A phenylalanine on one helix of the target, a SnoaL-like protein from Bacteroidota, sits among several side chains of a nanobody's CDR3 loop. Beside it lie a largely aromatic hollow and the target's C-terminal tail.

Target sequence: MSSVEKMIDQYILAWNQTGLESYSLEFEKCWGSNALYSDQYSEHTGVQGIADFADQSLKFAPDRKFSVLEIPECHHTYGRYAWKVETGGKTNVGYDYFEFNAEFKITKLISFFTLPDDYPIEKLG

Starting nanobody: QVQLVESGGGSVQAGGSLRLSCAASGRTSSLVVAAWFRQAPGKERENVAVIILGIGKAYYAESVKGRFTISRDNAKNTVYLQMNSLKPEDTAVYYCAAISVFFMGEIRAEHFQYWGQGTQVTVSS

Predicted complex (target, then binder):
Amino acid sequence: MSSVEKMIDQYILAWNQTGLESYSLEFEKCWGSNALYSDQYSEHTGVQGIADFADQSLKFAPDRKFSVLEIPECHHTYGRYAWKVETGGKTNVGYDYFEFNAEFKITKLISFFTLPDDYPIEKLG
Amino acid sequence: QVQLVESGGGSVQAGGSLRLSCAASGRTSSLVVAAWFRQAPGKERENVAVIILGIGKAYYAESVKGRFTISRDNAKNTVYLQMNSLKPEDTAVYYCAAISVFFMGEIRAEHFQYWGQGTQVTVSS
């Protein structure tokens, strides 16, 4: 398993934690101190930023489970891979572009996943 | 930490238009999703529109699609609801609400962290 594969496996493991302390501990192992996370909704910086984001977003999908769908493709310090998330009996797929440093810490990760085409709020309103 | 204040409500005859405003103050840069809800007398509160603040993508309840438009002015920290072709059935107290975090999953009304006081809209036949 390459160092890039181990780095991405650790990133996904971190997303599968629960609790701010566990998120922080596991993200620290793969996330640069000033690293940028970005998706269509928001951006977060550093270990505290991504850990807070993971912790606060759990309530919308409390049973979420993330998996790597492919071995990351990389060259130089850039890479991409696909993931899936299972939550609420549904499966969704996303795609990440990432950059990393010589210590195999992610320095930037930009996530792309399908935004809801339909109404995102439960009808119980 | 964030306060929302609605304005622009009032009385109008059927077929008319109104524009509601929701001014946000405090740590407004943390807001990622905003929504308008309404509650008619004797009815359950219902969501009518949602907007992803960073990219401006909007979603609408079927009952208002084509007649209502949600929009935002991030520089003014304000969300709008343009209501056209108003019907007596649109009579309700309208509430602005917002969330400071979202990634994926299901949004329920109970997930909204910040709520305005509401503004009355009355549509006479």

Nothing here is measured in a lab: structures are predicted, and each effect is judged from the modelled interface. Numbering is sequential along each chain, with no antibody scheme.

That phenylalanine is the target's Phe60. From the binder's CDR3, Phe103 and Met104 reach into the hollow, while CDR2 and the framework meet the tail. Each candidate is built on, and compared with, the best design so far, called the reference. Edited residues are always the binder's, and the residues they touch are the target's.

The first candidate changes Ile55 to Tyr and Tyr59 to Ile, both in CDR2. Ile55 grazes Gln40 and Leu115, while Tyr59 lies along Pro116 and Asp118 to Pro120, hydrogen bonding to the Pro116 backbone. The pair is predicted to be severely damaging. Tyr55 rests on Leu115, and Ile59 touches Tyr119 and Ile121 without the hydrogen bond. Either that loss or the added bulk at 55 could be responsible.

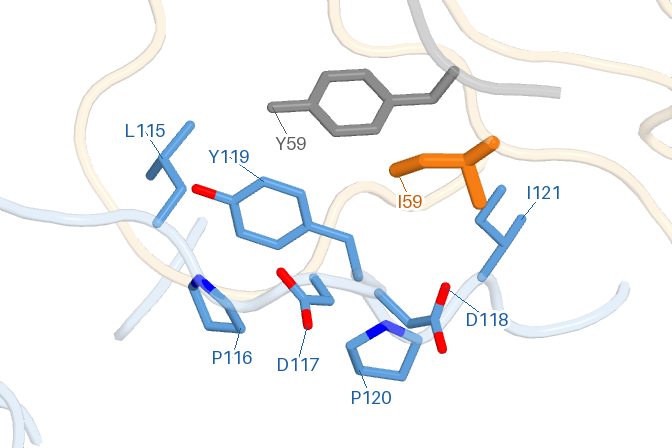
Tyr59 to Ile near target Leu115 to Ile121, with the old side chain gray, the new one orange and the target blue. Each close-up shows one of several predicted models, with close polar atoms joined by dashes; the text counts only contacts that most of the models share.

Next, Tyr59 goes to Glu, and CDR3's Ala109, which skims Gly125, goes to Arg. The prediction is plainly damaging. Glu59 only brushes Ile121, and Arg109 finds no lasting partner. A carboxylate is probably a poor substitute for a ring along this stretch, which already carries Asp117 and Asp118.

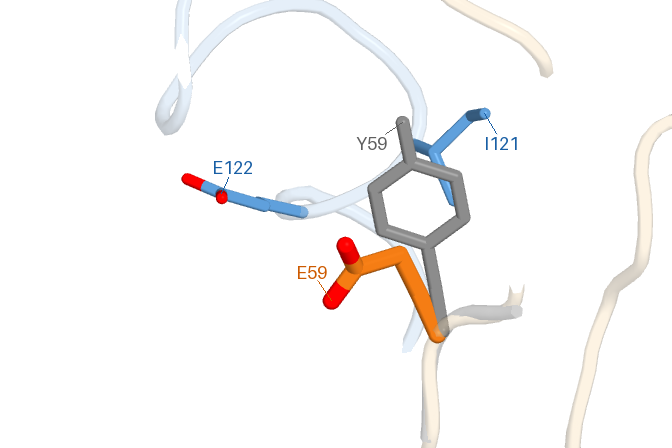
Tyr59 to Glu near target Ile121 and Glu122, with the old binder laid onto the new pose.

Ile52 to Ser comes with Val101 to Phe. In CDR2, Ile52 lies against Tyr41 and Leu115; in CDR3, Val101 meets the helix at Phe53, Gln56 and Ser57. Together the edits are predicted to be highly damaging. Ser52 loses its hold, Phe101 trades Ser57 for His44, and the binder's Tyr59 drops its hydrogen bond. Too little side chain at 52 and too much at 101 are both plausible causes.

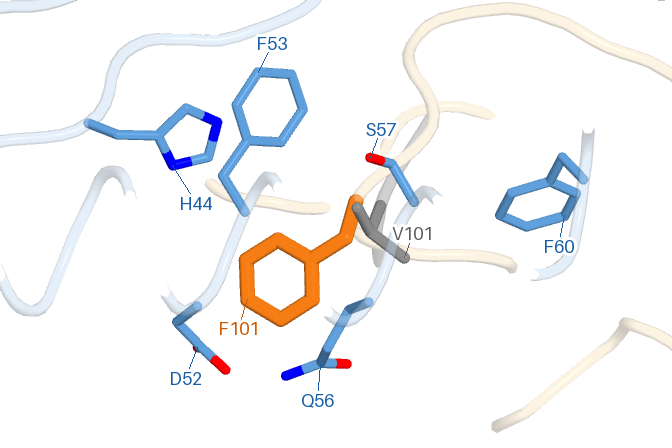
Val101 to Phe near target His44, Phe53, Gln56 and Ser57.

Another candidate takes the tail-hugging Tyr59 to Leu and Met104 to Lys. Met104 nestles among Phe66, Trp83 and Val85. This is predicted to be very damaging, and the model cannot place the binder reliably. With no contacts to read, the likely cost of burying a charge among hydrophobic residues remains an inference.

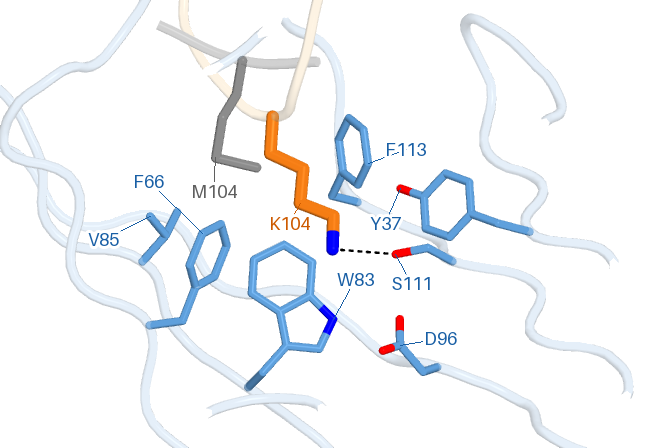
Met104 to Lys near target Phe66, Trp83 and Val85.

Three CDR3 edits follow: Phe103 to Pro, Gly105 to Ser and Phe112 to Trp. Phe103 contacts Trp15, Phe53, Phe66 and Phe113, Gly105 grazes Phe60 and Ala61, and Phe112 leans on Ile121. The set is predicted to be severely damaging. Pro103 touches Phe60 instead, Ser105 hardly reaches it, and Trp112 comes away. The binder's Glu106 also loses its backbone hydrogen bond to Phe60, so adding proline and removing glycine may distort the loop.

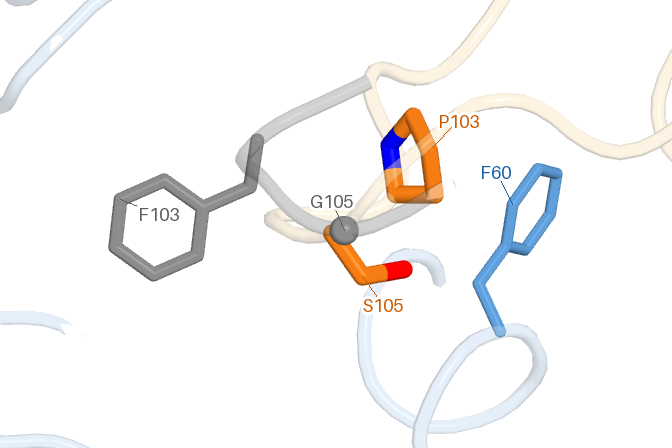
Phe103 to Pro and Gly105 to Ser near target Phe60, with the old binder laid onto the new pose.

Now Val50 becomes Glu, Val101 becomes Asn and Gln113 becomes Tyr. The valines touch Ile121 and the helix respectively, while Gln113 has no stable partner. A clearly damaging effect is predicted. Glu50 keeps Ile121 and hydrogen bonds to Tyr119, Asn101 hydrogen bonds to Gln56 but leaves Phe53 and Ser57, and Tyr113 stays free. The new bonds may not repay the cost of putting polar groups on hydrophobic surfaces.

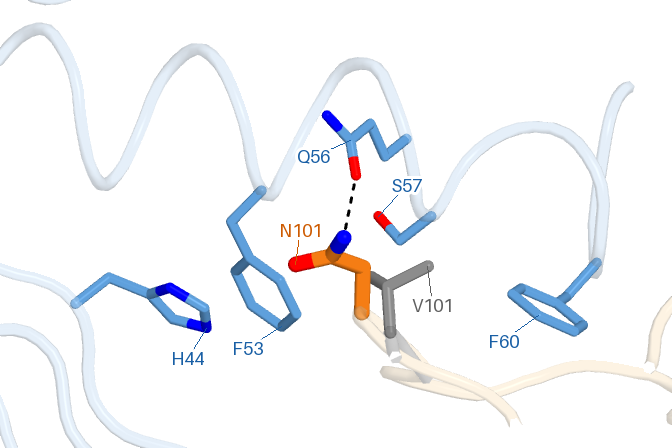
Val101 to Asn near target Phe53, Gln56 and Ser57.

Glu106 to Gln is paired with His111 to Leu. Glu106 bonds backbone to backbone with Phe60 and sits near the like-charged Glu122; His111 rests on Lys59 and Phe60. The edits are predicted to be damaging. Leu111 keeps both partners, but Gln106 loses the backbone bond and the binder's Ile107 leaves Phe60. Seating the loop on Phe60 seems to matter more than relieving the repulsion.

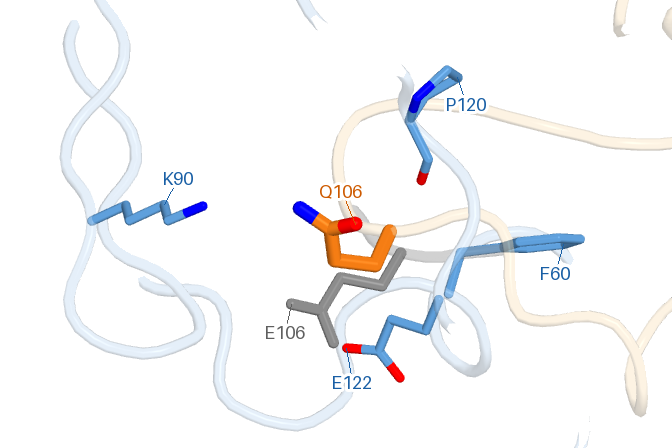
Glu106 to Gln near target Phe60 and Glu122.

The next edits are Phe102 to Pro and Arg108 to Thr. Phe102 bridges Tyr41 and Phe60, and Arg108 lies against Glu122. They are predicted to be strongly damaging. The binder shifts, Pro102 touches Tyr41 and Phe53, Thr108 disengages, and neighboring Phe103 loses Trp15, Phe53 and Phe113. Proline probably both removes a useful ring and bends the loop's tip.

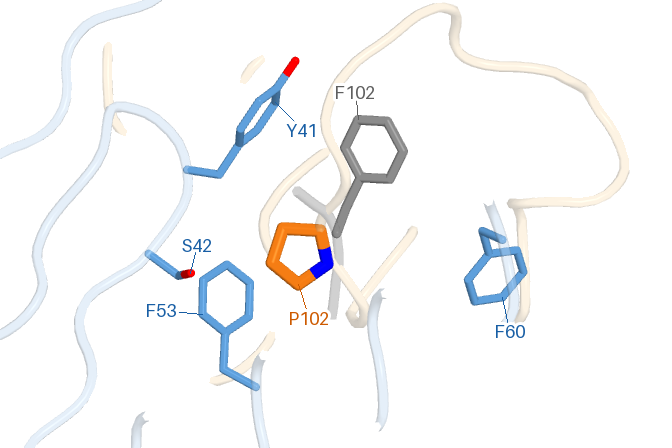
Phe102 to Pro near target Tyr41, Phe53 and Phe60.

Ile52 to Val, Ile107 to Asn and Phe112 to Asn arrive together. Ile52 covers Tyr41 and Leu115, Phe112 touches Ile121, and Ile107 spans Phe60 and Ile121 while bonding to the Glu122 backbone. The predicted result is severely damaging, with no trustworthy placement of the binder. Stripping hydrophobic surface from between helix and tail is a reasonable suspect, though no edit is isolated.

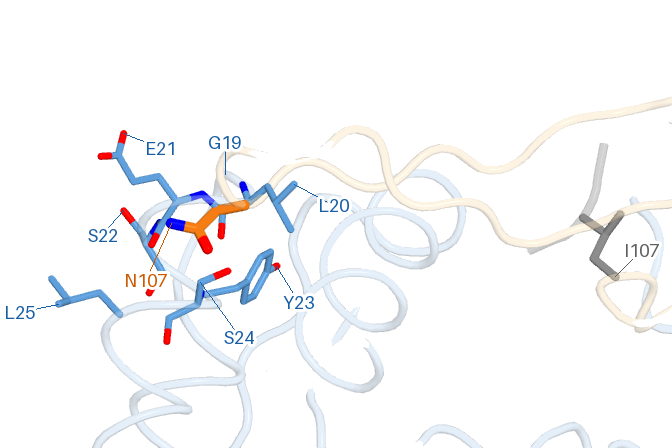
Ile107 to Asn, with the variant laid onto the earlier design's pose and target Gly19 to Leu25 drawn.

Then come Ile99 to Leu and Phe102 to Tyr. Both old residues touch Phe60, and Phe102 also touches Tyr41. The pair is predicted to be advantageous and becomes the reference. Both new residues keep those partners, while the binder's Val101 gains Phe60, Val32 gains Tyr41 and Met104 gains Phe113. Keeping the chemistry while adjusting the shape may let the loop settle more closely.

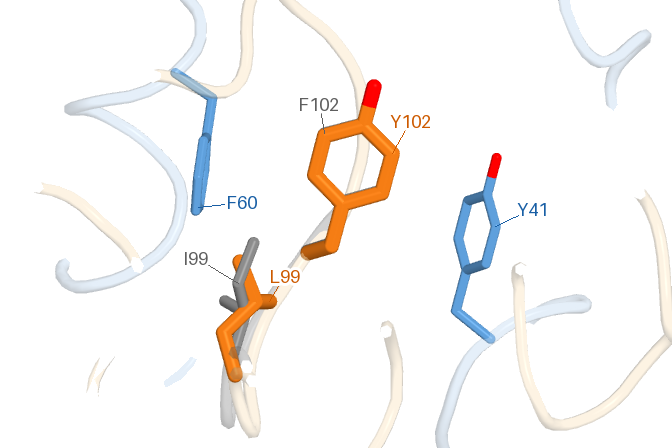
Phe102 to Tyr and Ile99 to Leu near target Tyr41 and Phe60.

On this reference, Lys57 goes to Met and Tyr59 to Trp. Lys57 touches Leu115, while Tyr59 lies on Asp118 and Tyr119 and keeps its Pro116 bond. The edits are predicted to be tolerated, with no real change, so the reference stays. Met57 lets go, and Trp59 covers Tyr119 and Pro120. The tyrosine's hydrogen bond thus appears dispensable here.

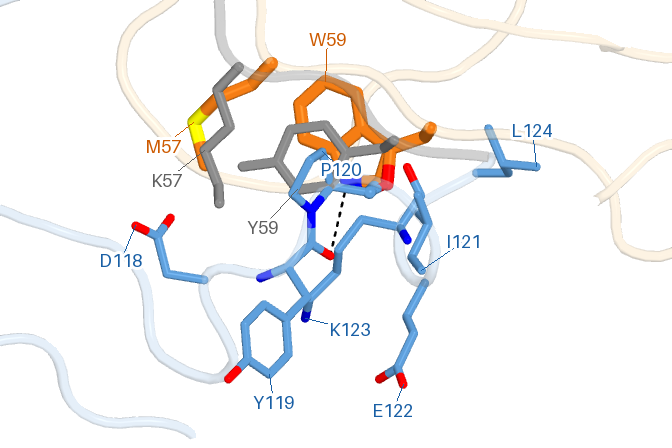
Tyr59 to Trp and Lys57 to Met near target Asp118 to Leu124.

A further candidate makes Ile52 to Leu, Tyr59 to Asn and Glu110 to Lys. Ile52 now touches only Tyr41, Tyr59 lines the tail, and Glu110 has no steady partner. The combination is predicted to be plainly damaging. Leu52 adds Tyr119 and Lys110 stays free, but Asn59 merely skims Tyr119 to Ile121. As with glutamate, a polar replacement at 59 seems to cover the tail poorly.

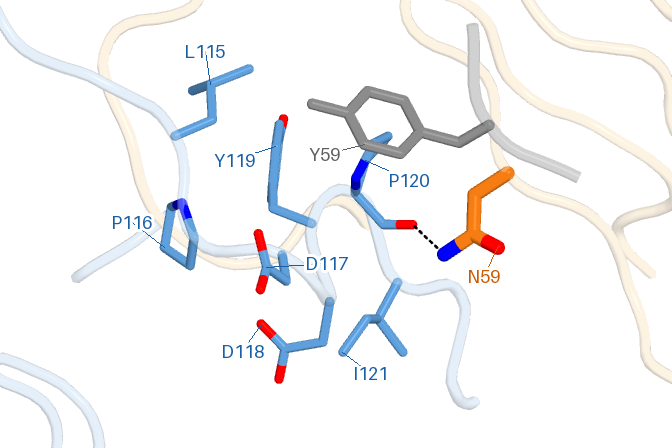
Tyr59 to Asn near target Leu115 to Ile121.

Tyr59 to Ile returns, alongside Ile52 to Met and Ile55 to Leu. Tyr59 sits on the tail, Ile52 on Tyr41, and Ile55 on Gln40 and Leu115. This time the prediction is that the edits are tolerated, and the reference is unchanged. Met52 spans Tyr41 and Leu115, Leu55 keeps Gln40, and Ile59 takes Ile121, which the binder's Val50 releases. Isoleucine at 59 is therefore workable in some settings, casting suspicion on Tyr55 in the first candidate.

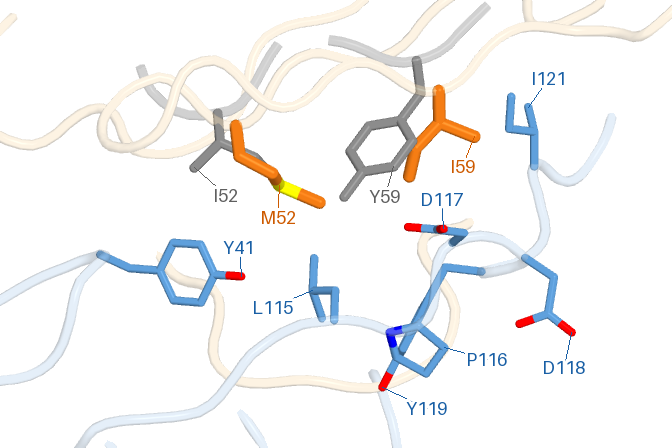
Tyr59 to Ile and Ile52 to Met near target Tyr41, Leu115 and Ile121.

Gly54 to Ser in CDR2 joins Met104 to Leu and Phe112 to Tyr. Of the old residues, only Met104 is steadily engaged, with Trp83, Val85 and Phe113. These edits are predicted to be advantageous, and all carry forward into a new reference. Ser54 hydrogen bonds to the Gln40 backbone, Leu104 sits on Phe66 and Val85, and Tyr112 remains unengaged. The new bond may help, even as the binder's Tyr59 loses its own, but the credit cannot be divided.

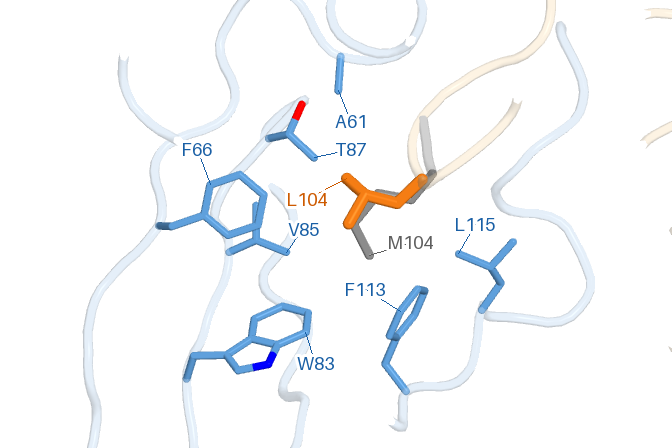
Met104 to Leu near target Phe66, Trp83, Val85 and Phe113.

Next are Ser100 to Thr and Phe103 to Ala. Ser100 makes no lasting contact, whereas Phe103 reaches Trp15, Phe53, Phe66 and Phe113. The pair is predicted to be tolerated, leaving the reference in place. Thr100 stays free and Ala103 keeps only Phe53. The contacts do not explain why losing the ring costs so little, but the earlier proline candidate may have suffered from more than that loss.

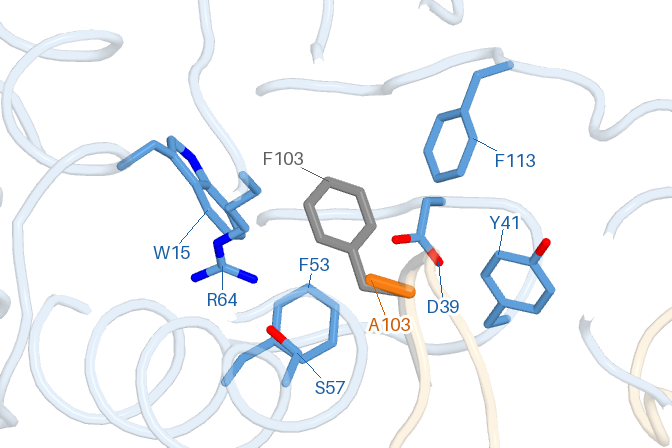
Phe103 to Ala near target Trp15, Phe53 and Phe113.

Val32 to Tyr, in CDR1, accompanies Val101 to Ile. Val32 touches Tyr41, and Val101 fits against Phe53, Gln56, Ser57 and Phe60. The model predicts a severely damaging effect. Tyr32 extends to Ser42, while Ile101 loses Ser57. These modest contact changes hardly account for the drop, though either larger side chain could crowd a snug spot.

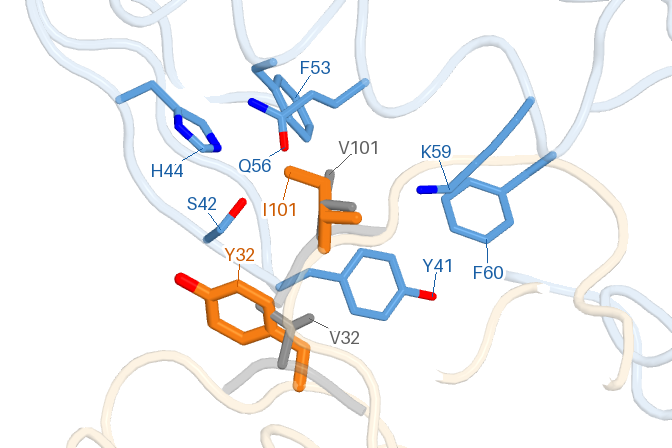
Val101 to Ile and Val32 to Tyr near target Tyr41, Ser42, Phe53 and Gln56.

In the hollow, Phe103 becomes Tyr and Leu104 becomes Phe. Phe103 has its aromatic partners, and Leu104 touches Phe66 and Val85. Both together are predicted to be tolerated, without displacing the reference. Tyr103 keeps the same neighbors, and Phe104 meets Trp83, Val85, Asn92 and Phe113. The hollow seems to accept extra bulk without rewarding it.

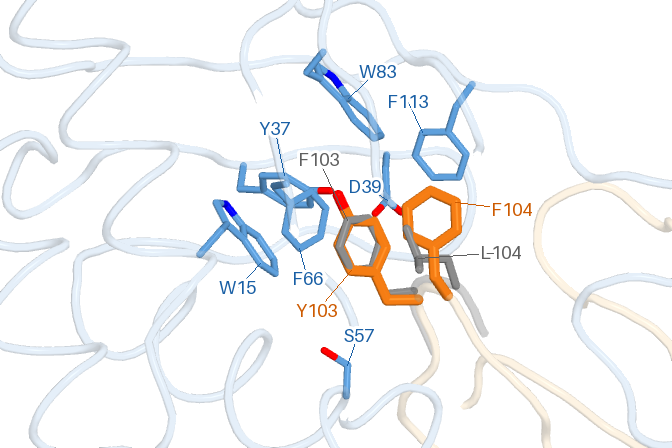
Phe103 to Tyr and Leu104 to Phe near target Trp15, Phe66, Trp83 and Phe113.

Phe103 to Ala is now combined with Ala109 to Leu. Phe103 occupies the hollow, and Ala109 grazes Glu122. This pairing is predicted to be advantageous and becomes the reference. Ala103 again keeps just Phe53, and Leu109 only brushes Gly125. In the binder's framework, Phe37 gains Gly125 and Asn47 hydrogen bonds to the Leu124 backbone. Since Ala103 brought no gain alongside Thr100, Leu109 may help, perhaps indirectly by reseating the tail.

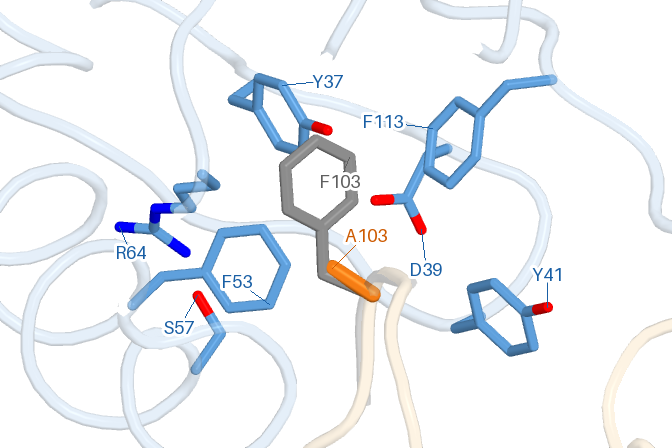
Phe103 to Ala near target Tyr41, Phe53 and Phe113.

That candidate is the best overall, with a confidently modelled interface predicted to be far better than the starting one. It carries Ser54, Leu99, Tyr102, Ala103, Leu104, Leu109 and Tyr112.

Final nanobody: QVQLVESGGGSVQAGGSLRLSCAASGRTSSLVVAAWFRQAPGKERENVAVIILSIGKAYYAESVKGRFTISRDNAKNTVYLQMNSLKPEDTAVYYCAALSVYALGEIRLEHYQYWGQGTQVTVSS

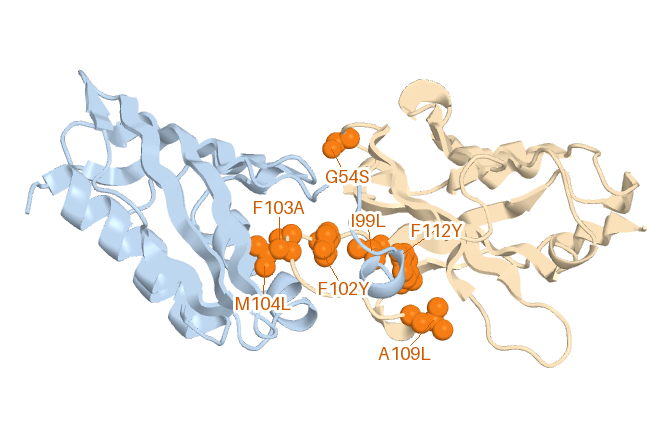
The final complex, with the target pale blue, the binder pale orange and the side chains that differ from the start as orange spheres.

The predictions favor a binder whose CDR3 wraps the target's Phe60, with a compact valine at 101, an aromatic ring at 102 reaching across to Tyr41, and a backbone hydrogen bond from Glu106. A hydrophobic residue at 107 links Phe60 to the tail. Position 104 suits leucine, methionine or phenylalanine against the target's Val85 and nearby aromatics, while 103 can be as small as alanine.

In CDR2, they favor a sizeable hydrophobic side chain at 52 against the target's Tyr41, serine at 54 by the Gln40 backbone, and an aromatic residue, or sometimes isoleucine, at 59. The final model also holds the tail through backbone hydrogen bonds from the binder's Asn47, Lys57, Tyr59, Ile107 and Tyr112, plus a salt bridge from Lys57 to the target's Asp117.

The predictions argue against proline at 102 or 103, lysine at 104, replacing Val101, and swapping in polar side chains such as Ser52, Glu59, Asn59 or Asn107. Each was tried only alongside other edits, so these warnings rest on patterns across candidates and on chemistry.